# Nanobody mutations at the interface with phosphoribosylformylglycinamidine synthase I

The target was archaeal phosphoribosylformylglycinamidine synthase I.

Target sequence: MKSKIWDKLAKFAREGRPILGICNGFQVLVELGLLPGLSYGEYPAVALAPNLSARFETRWVYLRHVNKGKCIFTKSLGNSLVRMPVAHIEGRFMARDEKVLERLIENDQLVFTYAKPDGSPAEGEYPYNPNGSTLDIAGICNEEGNIMGLMPHPERAIYSWQLPEKRSENGYADGMKIFRNMIDYIRKSRM

Starting nanobody: EVQLVESGGGVVQPGGSLRLSCAASGFISSDYVAYWYRQAAGIERELIAAILPDDVALYVDSVKGRFTISRDNSENTMYLQMNSLRAEDTGLYYCATSKRSIRGGSKKYWGQGTLVTVSS

Modelled complex:
Amino acid sequence: MKSKIWDKLAKFAREGRPILGICNGFQVLVELGLLPGLSYGEYPAVALAPNLSARFETRWVYLRHVNKGKCIFTKSLGNSLVRMPVAHIEGRFMARDEKVLERLIENDQLVFTYAKPDGSPAEGEYPYNPNGSTLDIAGICNEEGNIMGLMPHPERAIYSWQLPEKRSENGYADGMKIFRNMIDYIRKSRM
Amino acid sequence: EVQLVESGGGVVQPGGSLRLSCAASGFISSDYVAYWYRQAAGIERELIAAILPDDVALYVDSVKGRFTISRDNSENTMYLQMNSLRAEDTGLYYCATSKRSIRGGSKKYWGQGTLVTVSS
């Protein structure tokens, strides 16, 4: 059963079709080896381990978009600071070794990092980095950029009224941008 | 071709500070990533900090809150400010740079290293 699902997902990925893994979905994509999807190196290349706090973390975080354009889900975000909630107990991003981290940086496979409200790096500081993720990594993409995984929940940050601060306006929140980018990609590729 | 030269290493007491510099010659654009690595005796060289285009800084846990990576594009120079130094920070410090590629493959350039010794 799992091998048939893997074959279909791998085929989807090779065809350039978009795959988005949110929270548990990110964990599954890592376990299946689709993320980080490196063409060379040992599997598993990364892991999502228990939070350093040893607690279930539920909070809104700031995320710095750091992808230069490889990730199809975030092409429109530029150098923005975005907000999304986390809700997990196993969210601590870890790499097998530093060579994996170097490849992710060099290949433009980092997508989001945890940040402080002013956009400066979290530097592992709780609660800005809520789980102890290495290099503050909150989300990554594969080498092709059509598979993305992140621990924050963009689906819980679609409308401005979902944010914890009171708002005087109705509108969209930062998570909507990820889904719009995916839809735009599908429409352009006629998949 | 890019050449990198580190400077600013030396001997310092625990709790002290040092500022390392990495001067680049040749072409470096805003698309380049700057890195600092350190190598203690008998250990493989390890990444400790990186600064991405648009000045997003990344740090490993062992240096977070103590070290600050930065760059000055007008002087074609990268920096590592090291505060609250510990004996464990002793080692040879290397700067490196590479152009971040969305299409794969990029050449990485390395400096020769500058020695930092933290001892009482």
């Amino acid at each position: 059963m799992k091998s048939k699902i893997w074959d279909k997902l791998a085929k989807f990925a090779r065809e350039g079709r978009p795959i988005l893994g949110i929270c548990n979905g990110f964990q599954v994509l890592v376990e299946l080896g689709l993320l980080p999807g490196l063409s060379y190196g040992e599997y598993p290349a990364v892991a999502l381990a228990p939070n350093l706090s040893a607690r279930f973390e539920t909070r809104w975080v700031y995320l710095r978009h750091v992808n230069k354009g490889k990730c199809i889900f975030t092409k429109s975000l530029g150098n923005s600071l975005v907000r999304m909630p986390v809700a997990h107990i196993e969210g601590r991003f870890m790499a097998r070794d530093e060579k994996v981290l170097e490849r992710l940086i060099e290949n433009d496979q980092l997508v989001f990092t945890y940040a402080k409200p002013d956009g400066s790096p979290a530097e592992g500081e709780y609660p800005y980095n809520p789980n102890g993720s290495t290099l503050d990594i909150a989300g990554i993409c594969n080498e092709e950029g059509n598979i993305m995984g992140l621990m924050p929940h963009p689906e819980r940050a679609i409308y401005s009224w979902q944010l914890p601060e009171k708002r005087s306006e109705n509108g969209y929140a930062d998570g909507m941008k990820i889904f719009r980018n995916m839809i735009d990609y599908i429409r352009k590729s006629r998949m | 071709e890019v050449q990198l030269v580190e400077s600013g290493g030396g001997v310092v007491q625990p709790g002290g500070s040092l500022r390392l510099s990495c001067a680049a010659s040749g072409f470096i654009s805003s698309d380049y990533v700057a890195y600092w690595y350190r190598q203690a005796a008998g250990i493989e060289r390890e990444l400790i900090a990186a600064i991405l285009p648009d000045d997003v800084a990344l740090y490993v846990d062992s240096v977070k809150g103590r070290f600050t990576i930065s760059r000055d594009n007008s002087e074609n120079t990268m920096y590592l400010q090291m505060n609250s130094l510990r004996a464990e920070d002793t080692g040879l410090y290397y700067c490196a740079t590479s152009k971040r590629s969305i299409r794969g493959g990029s050449k990485k350039y390395w400096g020769q290293g500058t020695l930092v010794t933290v001892s009482s």

All structures and effects described here were predicted by computation and assessed at the binding interface, not measured.

## CDR2 at target Val66

L52S (numbered sequentially along the chain) was predicted to destabilize the complex. In the starting design, which served as the parent, binder Leu52 lay against target Val66. The serine variant could not be placed reliably, so its contacts were unknown, but a small polar side chain would probably cover the valine poorly.

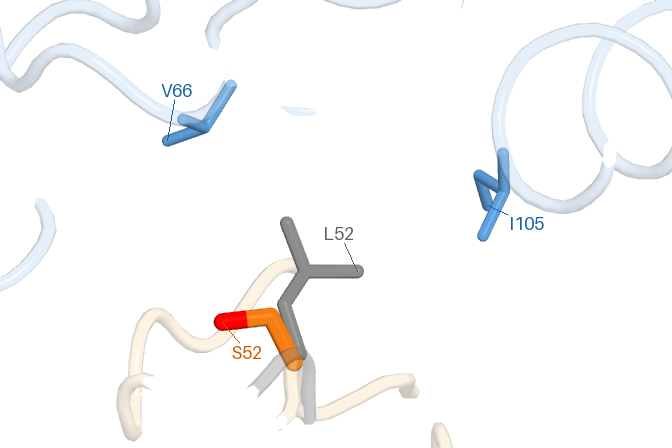
L52S laid onto the parent's pose, with the old side chain in gray, the new one in orange and target Val66 and Ile105 in blue. Only one of the repeated predictions is pictured each time, with dashes for its possible hydrogen bonds; the text follows the consensus of the predictions, so the two can differ.

## CDR3 at target Lys68, Glu106 and Asp108

S101N left predicted binding about the same and was not kept. Binder Ser101 had formed a backbone-to-backbone hydrogen bond with target Glu106, whereas asparagine only grazed target Lys70, Glu106 and Asn107. Elsewhere, target Lys68 switched its salt bridge from binder Asp31 to Asp54 and gained contact with binder Pro53, which may have offset the loss.

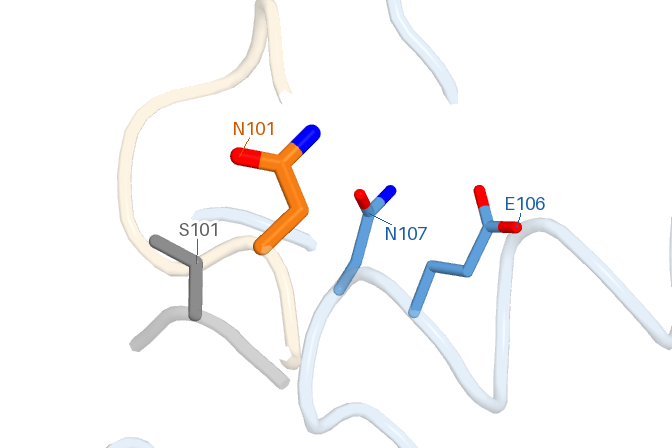
S101N beside target Glu106 and Asn107.

R100V was predicted to stabilize the complex greatly, and the variant became the parent. Binder Arg100 had made a salt bridge with target Asp108 and a hydrogen bond to the backbone of target Val66. Valine gave up both and rested against target Lys68 and Asp108. A compact nonpolar group may have fitted here better than a long, flexible cation close to a lysine. Target Lys68 also changed partners as it had with S101N, so that rearrangement alone was unlikely to explain the gain.

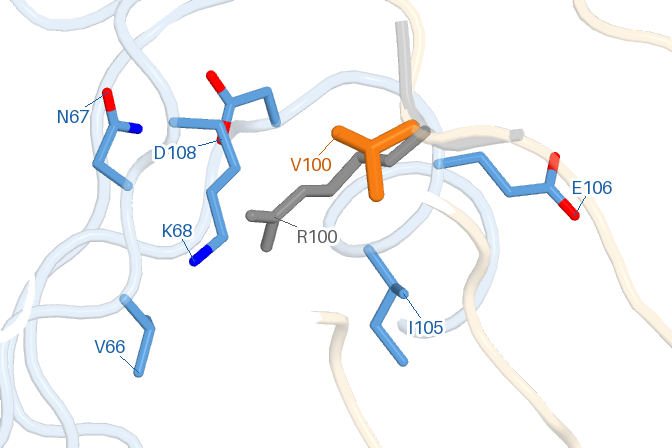
R100V among target Val66, Lys68, Asp108 and their neighbors.

The predicted effect of S98D was strongly negative. Binder Ser98 had lain just within reach of target Glu106, and the aspartate variant gave no dependable pose. Repulsion between the two carboxylates was a plausible cause.

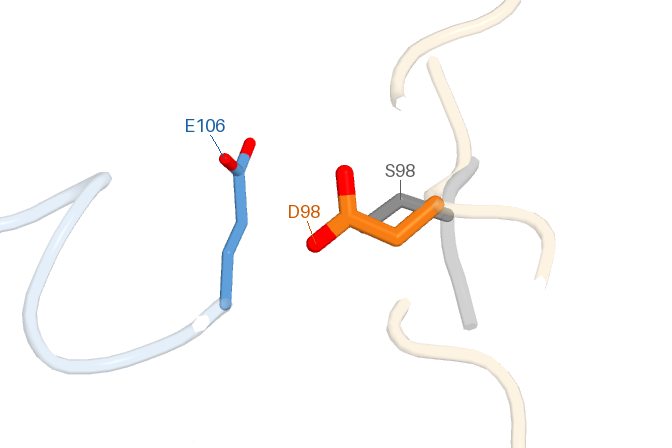
S98D laid onto the parent's pose, next to target Glu106.

## CDR2 at target His65 and Asn79

With D54N, the nanobody was predicted to bind much better, and the mutation joined R100V in the parent. Binder Asp54 had formed a salt bridge with target Lys68 and a hydrogen bond with target Asn79. Asparagine lost the salt bridge but kept the bond to Asn79, added another to the backbone of target His65 and touched target Val66. Its amide can donate a hydrogen bond to a backbone carbonyl, which a charged aspartate side chain cannot, and this probably helped. Binder Leu47 also settled against target Glu98.

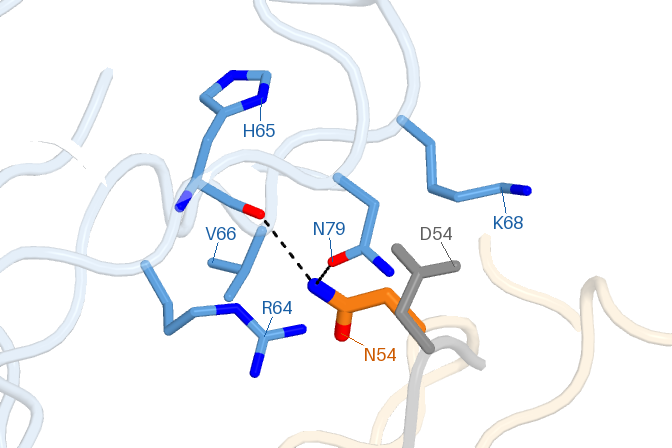
D54N with target Arg64, His65, Val66, Lys68 and Asn79.

## Around target Ile105, Glu106 and Pro121

V33L was predicted to destabilize the complex severely. Both valine and leucine at this CDR1 position contacted target Ile105, but binder Pro53 came away from target Lys68, and binder Ile102 from target Gly69. The longer side chain may have nudged the neighboring loops out of place.

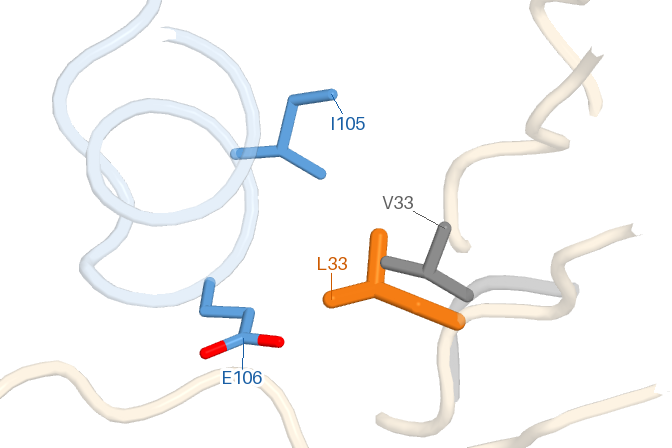
V33L beside target Ile105 and Glu106.

A57L had a large negative predicted effect. Binder Ala57 had only brushed target Pro121, while leucine packed against it, and binder Tyr35 gained a hydrogen bond to target Glu106. However, binder Asn54 lost its bond to the backbone of target His65, suggesting that the added bulk disturbed the seating of CDR2.

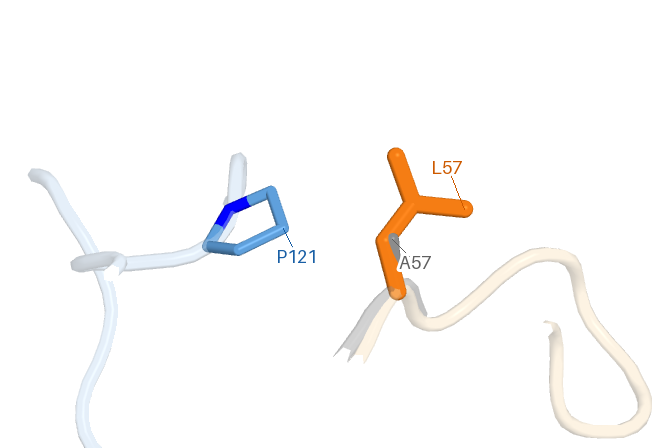
A57L next to target Pro121.

The K99G variant was predicted to bind worse. Neither residue at this CDR3 position made more than glancing contact with target Glu106. Binder Tyr35 and Ser98 gained contacts with that glutamate, while binder Asn54 lost touch with target Val66. These changes gave no clear explanation, although glycine may have loosened the loop.

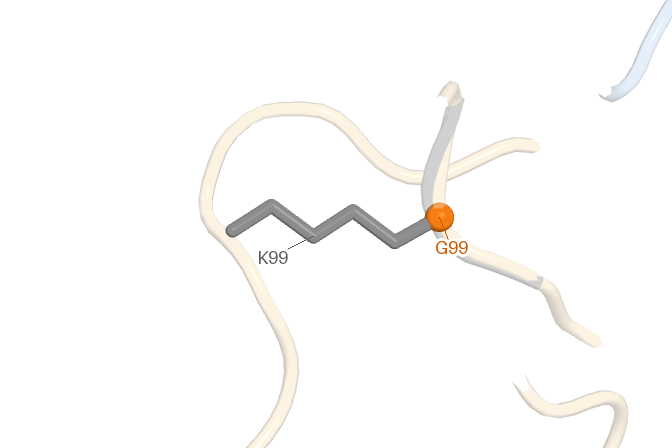
K99G, with no target residue close enough to be drawn.

For V56W, the predicted effect was negative. Like binder Val56, tryptophan lay against target Arg64 and Val66. It also reached target Ala115, Gly119, Ser120 and Pro121 and hydrogen-bonded to target Thr113. Elsewhere, binder Ser98 gained packing with target Glu106, but binder Asn54 parted from target Val66. The large ring may have won its extra contacts at the expense of the fit of CDR2.

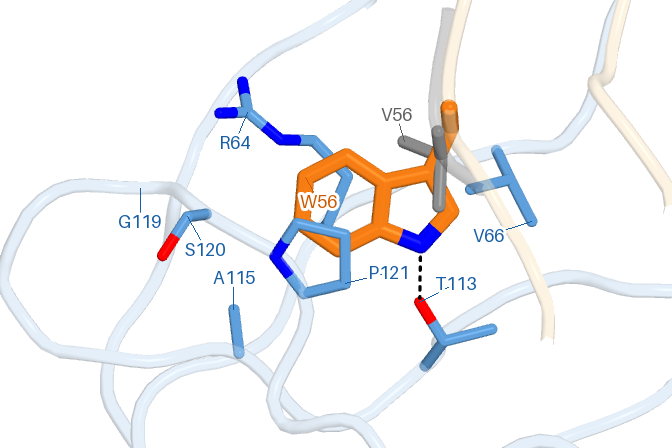
V56W among target Arg64, Val66, Thr113, Pro121 and nearby residues.

L58F was predicted to make binding much worse. Binder Leu58 had nestled against target Ile105 and Leu135, an aliphatic patch. With phenylalanine the nanobody adopted a different pose, and the ring met target Asp118, Gly119 and Ser120 instead. The original patch probably could not accommodate a larger, flat side chain, even a hydrophobic one.

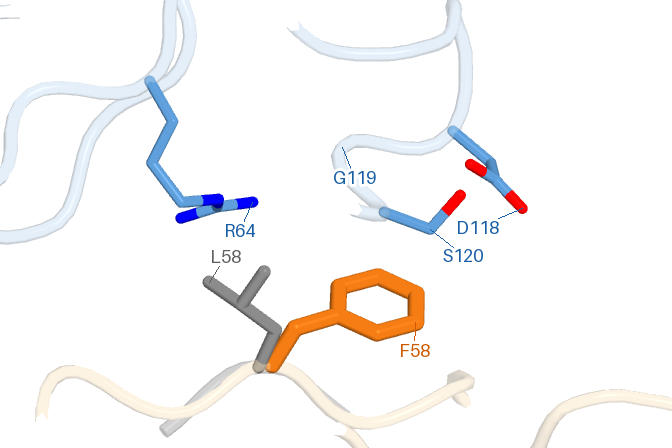
L58F with the parent laid onto the new pose, near target Arg64, Asp118, Gly119 and Ser120.

A57M was predicted to destabilize the complex. Methionine made fuller contact with target Pro121 than binder Ala57 had, but binder Asn54 no longer rested on target Val66. Even a flexible, unbranched extension here seemed to unsettle the rest of the loop.

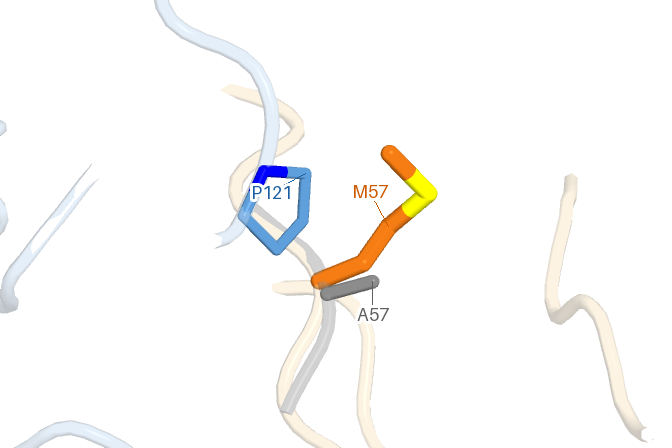
A57M next to target Pro121.

## CDR3 packing against target Asp108 and Glu106

V100T had a strongly negative predicted effect. Threonine kept the contact that binder Val100 had made with target Asp108 but lost the one with target Lys68, and binder Ile102 separated from target Gly69. Threonine resembles valine with one methyl replaced by a hydroxyl, so the result pointed to a need for nonpolar surface as well as compact shape.

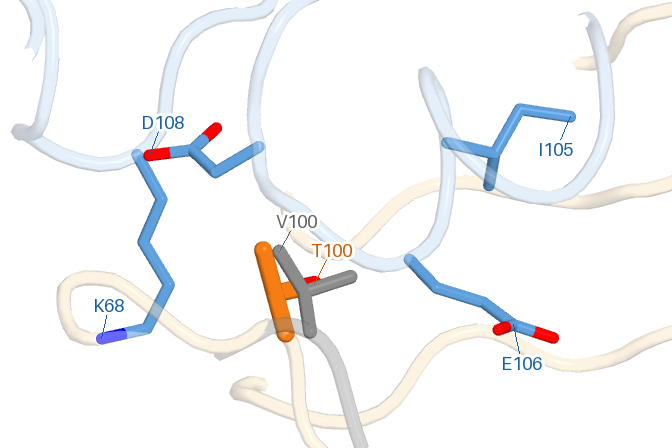
V100T with target Lys68, Ile105, Glu106 and Asp108.

S98A was predicted to stabilize the complex and was carried forward, making the parent D54N/S98A/R100V. Where binder Ser98 had scarcely reached target Glu106, alanine packed against it. Binder Tyr35 gained both packing and a hydrogen bond with the same glutamate, and binder Leu52 now reached target Ile105. Removing the hydroxyl may have let the target helix sit closer. The Tyr35 bond had also appeared with A57L and K99G, so it did not guarantee a gain.

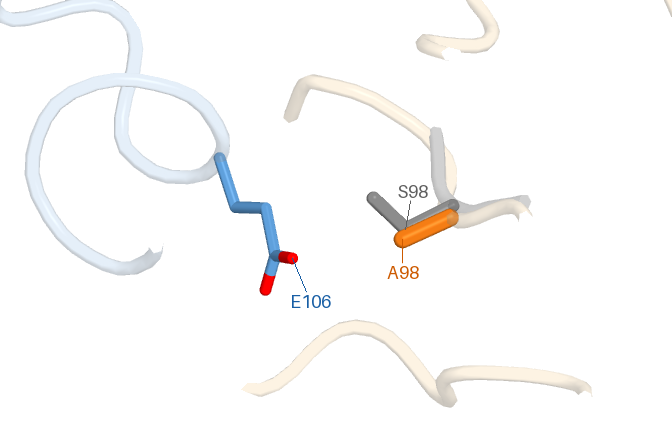
S98A beside target Glu106.

## The edges near target Pro121 and Asn107

The predicted effect of A57S was roughly neutral, and the parent was retained. Serine, like binder Ala57, only skimmed target Pro121. The position appeared to tolerate a hydroxyl on a small side chain.

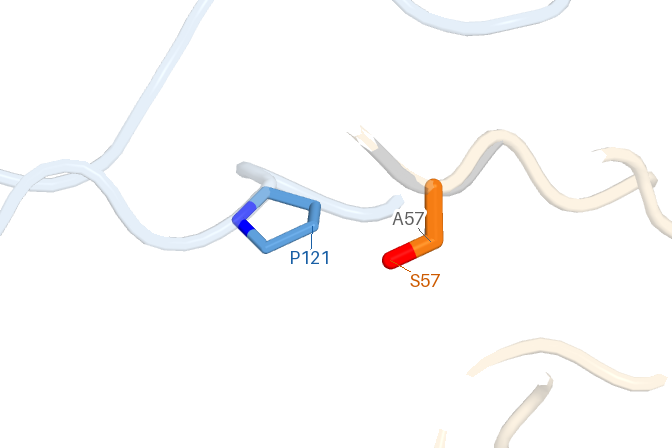
A57S next to target Pro121.

G104D made no clear difference to predicted binding and was not adopted. Binder Gly104 had made marginal contact with target Asn107. Aspartate formed a salt bridge with target Arg103 but also lay near target Glu143, so attraction and repulsion may have cancelled.

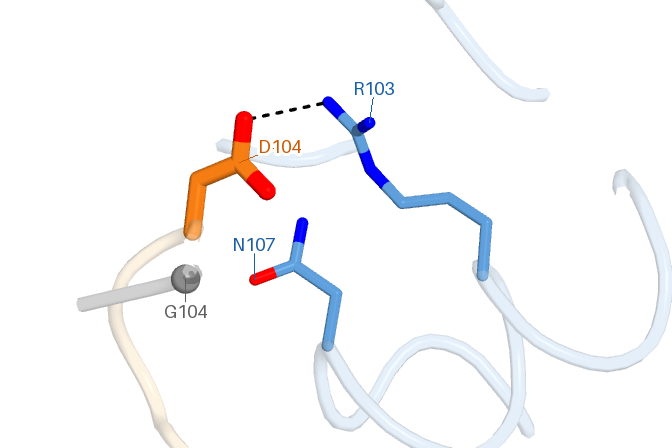
G104D near target Arg103 and Asn107.

A57L, this time in the parent carrying S98A, was predicted to worsen binding. Leucine again pressed on target Pro121, which alanine had hardly reached. Binder Arg45 gained a salt bridge with target Glu102, and the backbone of binder Val100 a hydrogen bond to target Lys68, but binder Asn54 lost contact with target Val66. Every bulky replacement at binder position 57 had cost Asn54 a contact, suggesting that the two positions were coupled.

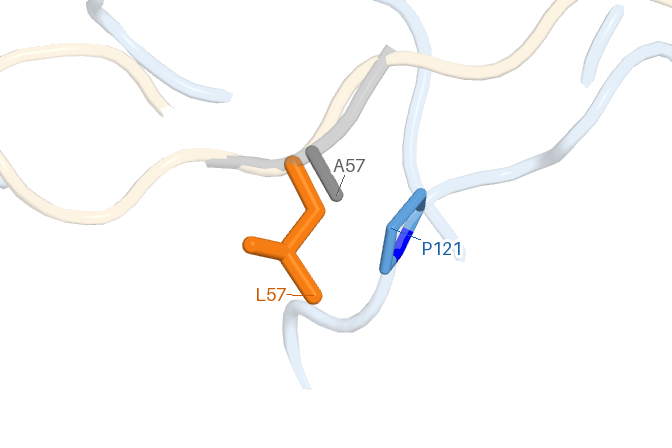
A57L in the parent carrying S98A, beside target Pro121.

## What the target wants from a binder

The best design was D54N/S98A/R100V. It was predicted to bind far better than the starting nanobody, and its interface was modelled with confidence.

Its sequence: EVQLVESGGGVVQPGGSLRLSCAASGFISSDYVAYWYRQAAGIERELIAAILPNDVALYVDSVKGRFTISRDNSENTMYLQMNSLRAEDTGLYYCATAKVSIRGGSKKYWGQGTLVTVSS

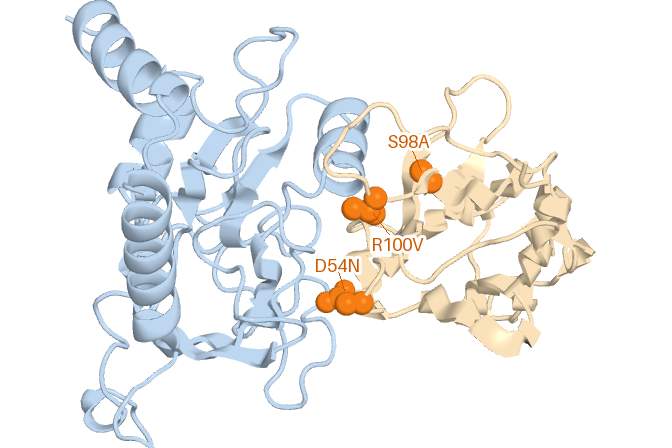
The whole final complex, with the target in pale blue, the binder in pale orange and the D54N/S98A/R100V side chains as orange spheres.

The predictions favored a compact nonpolar side chain at binder position 100, against target Lys68 and Asp108, and alanine at 98, against target Glu106. At binder position 54 they favored a neutral amide that could hydrogen-bond to target Asn79 and the His65 backbone. Moderately sized aliphatic residues, binder Val33, Leu52, Val56 and Leu58, covered the hydrophobic surface formed by target Val66, Ile105 and Leu135.

Around these, binder Tyr35, Tyr37 and Lys108 supplied polar partners for target Glu102 and Glu106, and binder Asp31 paired with target Lys68. None of these binder residues was mutated, so their individual importance remained untested.

The predictions argued against extra bulk at binder positions 33, 56, 57 and 58, even when it added contacts. They also disfavored serine at 52, aspartate at 98, glycine at 99, and arginine or threonine at 100. Overall, they favored close-fitting side chains that left the neighboring CDR2 and CDR3 contacts intact.